Designing a minibinder against a colicin/pyocin immunity protein

The target is a protein from Micromonosporaceae, annotated as a colicin immunity protein/pyocin immunity protein. The sequence used here may be a single domain of it.

Target sequence: MDVGDDTKGRALELVRLLRDPRLPDSETDSLLVELVRITRCPHVSDLMFFRDPSLSDQEVVEQALSYRPFT

The binder is a helical minibinder of 81 residues.

Starting design: SLSPEERREIRAYGMRFGFLIGKALWLIAHGYKEEALRRLARYDRALRRILEHERLPERVRELLEYFLRAVEEIREKYGNN

Computed backbone of the complex, before any changes:
Amino acid sequence: MDVGDDTKGRALELVRLLRDPRLPDSETDSLLVELVRITRCPHVSDLMFFRDPSLSDQEVVEQALSYRPFT
Amino acid sequence: SLSPEERREIRAYGMRFGFLIGKALWLIAHGYKEEALRRLARYDRALRRILEHERLPERVRELLEYFLRAVEEIREKYGNN
């Protein structure tokens, strides 16, 4: 319940950074790798950009943290 | 079936260009069309450079050509107004 607050907070920050139109492309790889690592969700880009209707930053984080690896 | 190296390359390129193209589409939808078009022009050049100068496995080349076509289609759709 509160165990993941630091992880949720960092994930939310990363989503906001990655969605920022001013983030240089050169900075995206490291931020995306970190977001995938802390959420354990390799398709977080799909959650951020390919959902209709668009997910809020918080919805992206919650769905990424709910991802279950199939292996 | 793909070799381990091919799988790593497909995943790396897929994640990178999937992200970049997806973000560009998202930016268009959220009022940042000019920024998105500038990004897509850069991605077009980067993809062409990779395809021209890199020795690529066939499956990786096919993926990058798919991304290049996607970039060009988006640029055509939104770049004329």

The site on the target combines helix and loop. It includes the hydrophobic residues L18, L32, M48 and F49, a stretch from R19 to L23 with P21 at its centre, and the acidic D25 and D29. The binder faces it with its first two helices and the loop between them. Every structure and binding outcome here is computed, and nothing has been measured. In each round, one or two substitutions are made in the running best, and the variant is compared with it.

Round 1. W26Y changes a tryptophan in the binder's first helix that packs against target R19 and F49 and hydrogen bonds to target S54. In this variant, predicted recognition of the target is improved over the starting design. Y26 keeps both packing partners but loses the hydrogen bond, and binder F19 loses touch with target M48. The contacts do not explain the gain, though a smaller aromatic ring may fit more comfortably here. W26Y is carried forward.

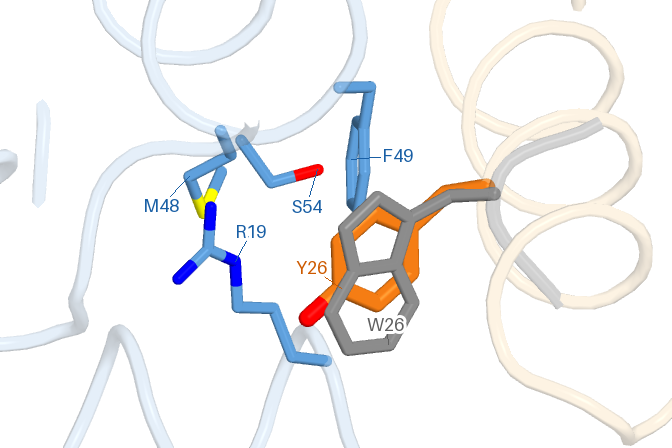
W26Y is shown with target R19, M48, F49 and S54, with the old side chain in gray, the new one in orange and the target's residues in blue. Each close-up shows one of several predicted models, with close polar atoms joined by dashes; some don't hold up in repeat predictions, and the text doesn't count them.

Round 2. Y32A replaces a tyrosine in the binder's loop that rests against target P21. The modelled interface is likely worse than that of the running best. Alanine hardly reaches the proline. Aromatic rings stack well on proline rings, and a methyl group probably cannot make up the lost surface. Y32 stays.

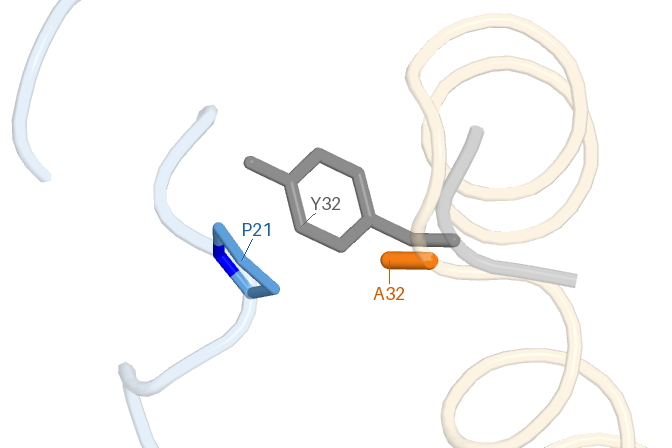
Y32A is shown with target P21.

Round 3. R39W alters the binder's second helix, where arginine hydrogen bonds to the backbone of target P21 and L23 and forms a salt bridge with target D25. The variant shows much poorer predicted binding. W39 only grazes target L23 and D25, and two other contacts go: binder L20 with target D25, and binder K23 with target R19. Arginine can donate several hydrogen bonds while pairing with a carboxylate, and a neutral, bulky indole is unlikely to do both jobs. R39 stays.

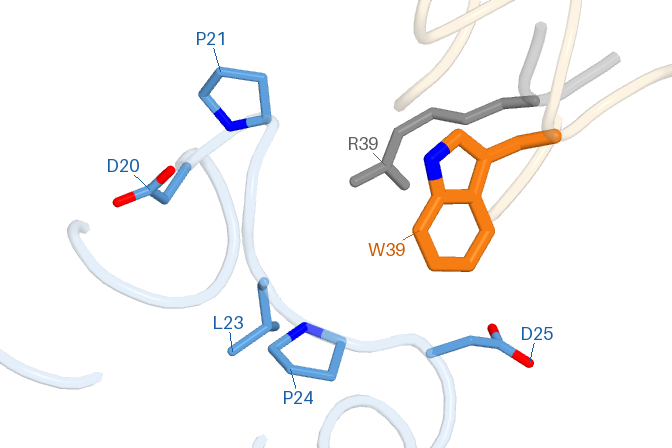
R39W is shown with the target stretch from D20 to D25.

Round 4. L27F exchanges a leucine in the binder's first helix that packs against target P21. It leaves the design a much weaker binder in prediction. The variant cannot be placed on the target with confidence, so there are no new contacts to interpret. One possibility is that the rigid ring needs more room than the leucine did. L27 stays.

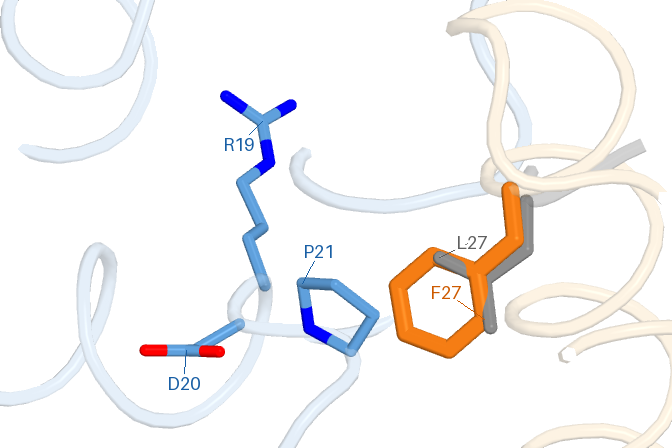
L27F is shown with target R19, D20 and P21.

Round 5. F19L/Y26D changes two aromatics in the binder's first helix. F19 lies against target L18, T28, L32 and F49, and Y26 against target R19 and F49. Predicted recognition of the target is far poorer than in the running best, and no reliable binding arrangement emerges. Leucine offers less surface to the hydrophobic patch, and aspartate brings a charge next to target F49. Either could hurt, but their effects cannot be separated. Neither is kept.

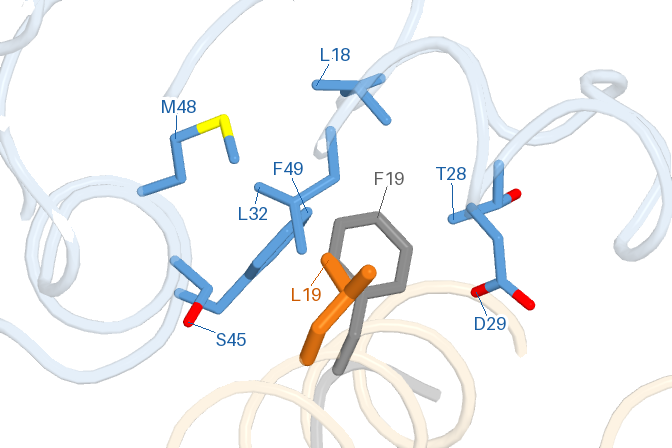
F19L is shown with target residues including L18, T28, L32, M48 and F49.

Round 6. L27A shortens the binder leucine that packs against target P21. The modelled interface is likely far worse than that of the running best. A27 makes only marginal contact with the proline, binder L20 comes away from target D25, and binder K23 from target R19. With both alanine and phenylalanine faring badly, this position seems to need a hydrophobic side chain close to leucine in size and shape. L27 stays.

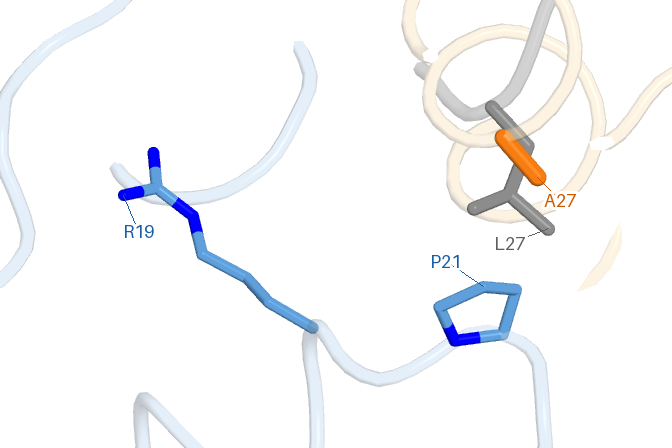
L27A is shown with target R19 and P21.

Round 7. F19Y adds a hydroxyl to the binder ring that sits against target L18, T28, L32 and F49. The variant shows poorer predicted binding. Y19 keeps all four partners and even adds a hydrogen bond to the backbone of target L18. A hydroxyl must give up its water to enter a largely hydrophobic patch, and that cost may exceed what one hydrogen bond returns. F19 stays.

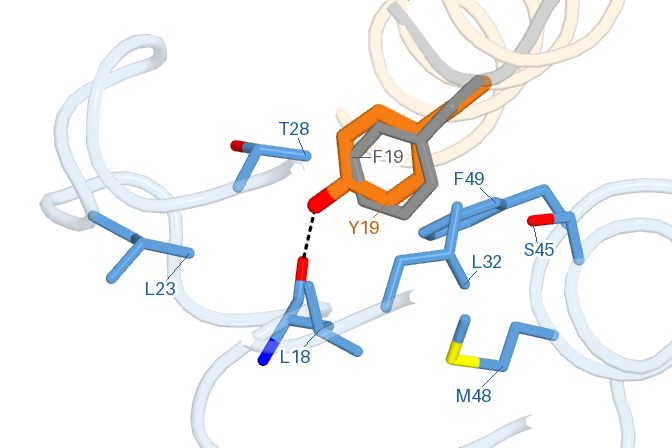
F19Y is shown with target residues including L18, T28, L32 and F49.

Round 8. Y26L/R42P replaces the binder tyrosine that packs against target R19 and F49, along with a second-helix arginine that forms a salt bridge with target D25. The pair is predicted to leave the design a much weaker binder. Its position on the target is too uncertain for contacts to be read. Proline inside a helix removes a backbone hydrogen bond and may distort it, while leucine lacks the flat face of tyrosine, so either could be responsible. Neither is kept.

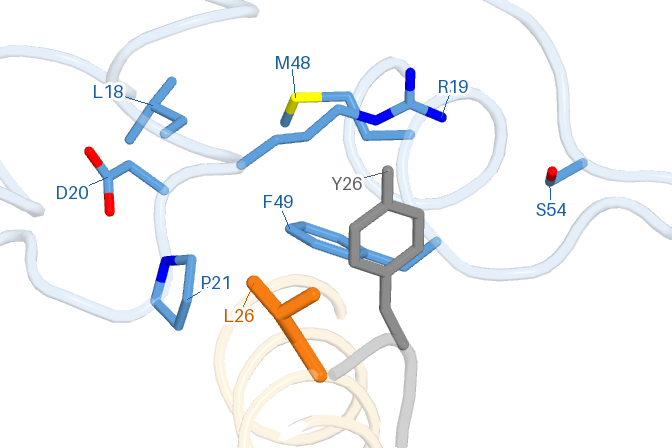
Y26L is shown with target residues including R19, F49 and S54.

Round 9. R42N puts a short, neutral side chain in place of the binder arginine paired with target D25. Predicted recognition of the target is about equal to that of the running best. N42 has no lasting contact with the target, while binder F19 regains target M48. The salt bridge appears dispensable, perhaps because binder R39 and Y43 still engage D25. Its loss alone is therefore unlikely to explain round 8. The running best keeps R42.

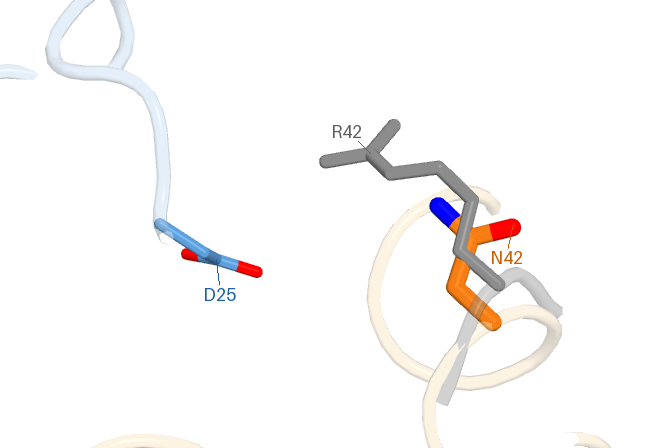
R42N is shown with target D25.

Round 10. G22I adds a branched side chain to the binder's first helix, where glycine only brushes target F49 and F50. The modelled interface is likely far worse than that of the running best. I22 does pack against F49, but neighbouring binder K23 loses its contact with target R19. Glycine probably lets the helix lie close to the target, and isoleucine may wedge the two apart. G22 stays.

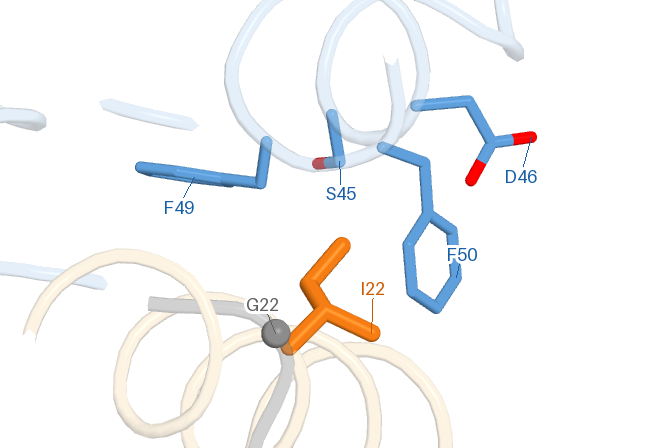
G22I is shown with target S45, D46, F49 and F50.

Round 11. L20R changes a leucine in the binder's first helix that lies against target D25. The variant shows better predicted binding. R20 also packs against D25, though no salt bridge is seen. A positive side chain is plausibly a better neighbour for a carboxylate than a purely hydrophobic one, and arginine's long stem can still provide packing. L20R is carried forward, joining W26Y.

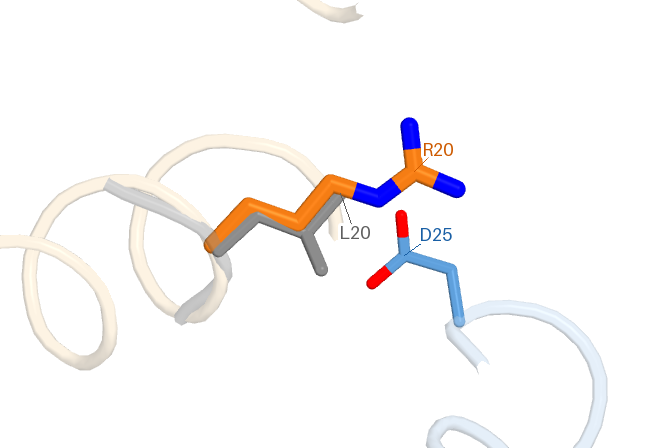
L20R is shown with target D25.

Round 12. E58P falls in the binder's third helix, at a glutamate with no persistent target contact. It leaves the design about as good a binder in prediction. P58 makes no such contact either. The position lies off the interface and near the start of its helix, where proline is usually easier to accommodate than in the middle. The running best keeps E58.

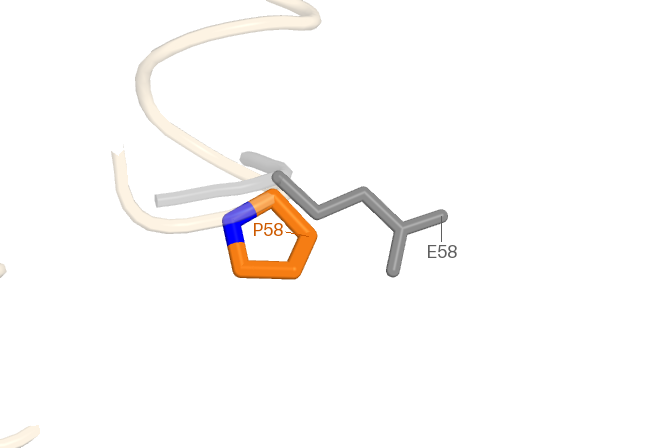
E58P is shown, with no target residue close enough to be drawn.

Round 13. G18T/E54M changes a glycine in the binder's first helix and a glutamate in one of its loops, neither in steady contact with the target. Predicted recognition of the target is improved over the running best. T18 lightly touches target F50, M54 stays clear of the target, and binder F19 again packs against target M48. Threonine might firm up the helix or fill a little space at the edge of the site, while the loop change removes a negative charge from a binder facing an acidic target. Neither can be given the credit alone, and both are carried forward.

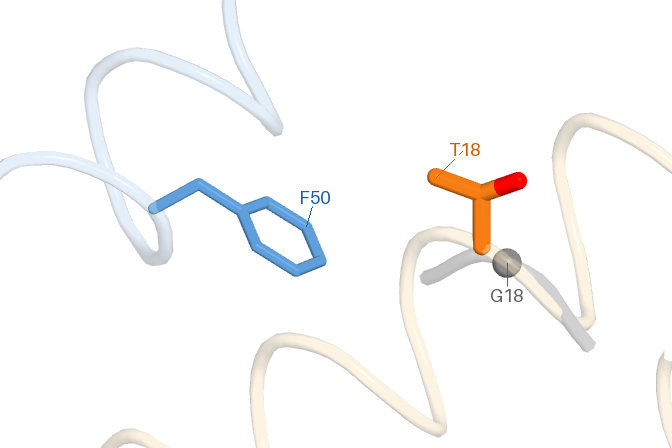
G18T is shown with target F50.

Round 14. L2P changes a leucine at the binder's N-terminus that has no regular contact with the target. The modelled interface is likely about equal to that of the running best. P2 also stays away from the target, and a chain end probably has the freedom to accept proline. Binder R20 loses its packing against target D25 at no evident cost, which suggests that this direct contact matters little. The running best keeps L2.

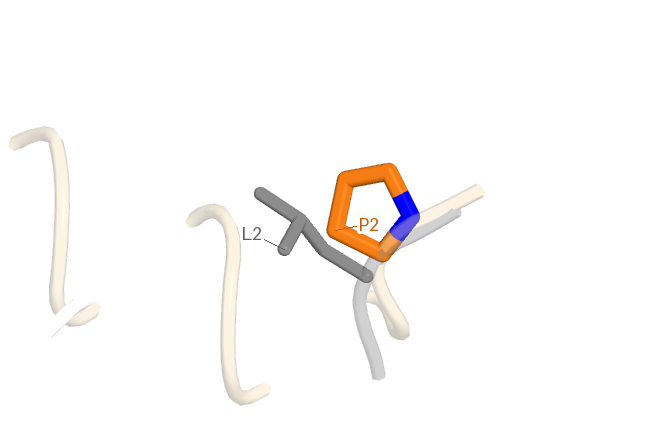
L2P is shown, with no target residue close enough to be drawn.

Round 15. R20Q replaces the binder arginine that lies against target D25 with a neutral polar residue. The variant shows poorer predicted binding. Q20 holds no steady contact with the target, although binder T18 now packs against target F50. Arginine has outperformed both leucine and glutamine here, which points to its positive charge as the likely advantage, since charge can act without direct contact. R20 stays.

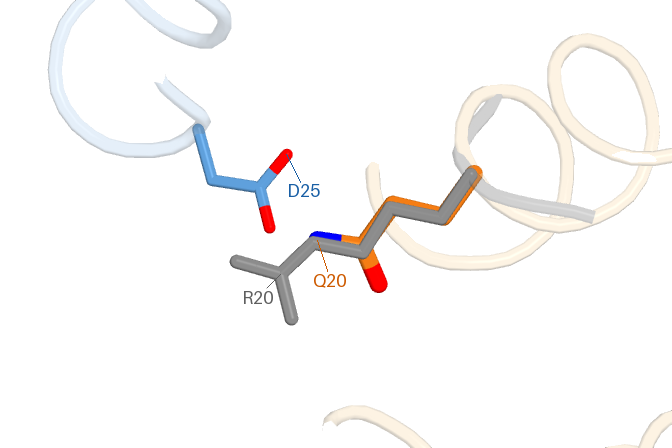
R20Q is shown with target D25.

Round 16. L27F is made in the current running best, where the binder's leucine packs against target P21. It leaves the design a much weaker binder in prediction. This time the ring can be placed, and it lies against target R19, D20 and P21. However, binder K23 loses both its hydrogen bond to the backbone of target L18 and its packing against target R19, and binder F19 loses target M48. The larger ring seems to gain its contacts by displacing its neighbours, which may also explain round 4. L27 stays.

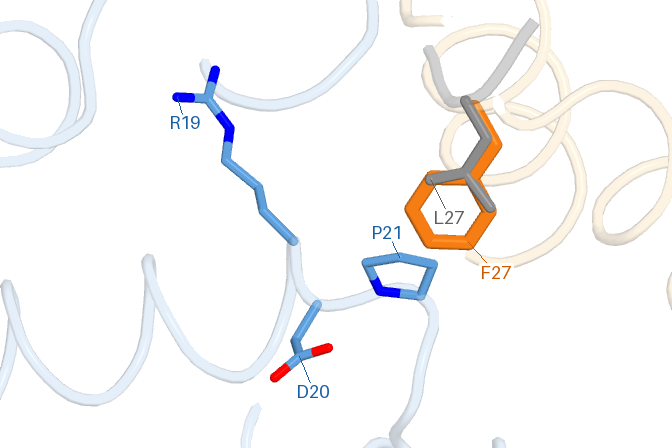
L27F is shown with target R19, D20 and P21.

The best design overall is the one from round 13, carrying G18T/L20R/W26Y/E54M. It is predicted to bind far better than the starting design, and its interface is modelled with confidence.

Final design: SLSPEERREIRAYGMRFTFRIGKALYLIAHGYKEEALRRLARYDRALRRILEHMRLPERVRELLEYFLRAVEEIREKYGNN

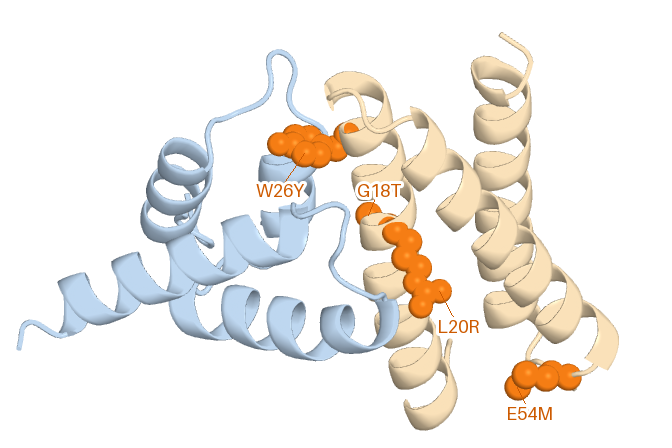
The whole final complex is shown with the target in pale blue, the binder in pale orange and the side chains that differ from the start as orange spheres.

On the hydrophobic side of this target, the predictions favor phenylalanine at binder position 19, against target L18, T28, L32, M48 and F49. They favor tyrosine over tryptophan at 26, against target R19 and F49, and glycine over isoleucine at 22. Target P21 is best served, among the residues tried, by leucine at binder position 27 and tyrosine at 32.

Around target D25, the predictions favor arginine at binder position 39, which also holds the target's loop backbone, and a positive side chain at 20, while the arginine at 42 appears optional. T18 and M54 are favored as a pair, and binder positions 2 and 58 tolerate proline. Other binder contacts are present but never varied: M15 with target L32, R16 with target D29, K23 with target L18, R19, D20 and F49, H30 with target S54, and Y43 with target D25.

The predictions argue against a hydroxyl on the binder's ring at 19, added bulk at 22 or 27, trimming 27 or 32 to alanine, and giving up the polar network at 39. They favor a close fit that preserves the neighbouring contacts, especially those of binder K23, over simply adding new ones.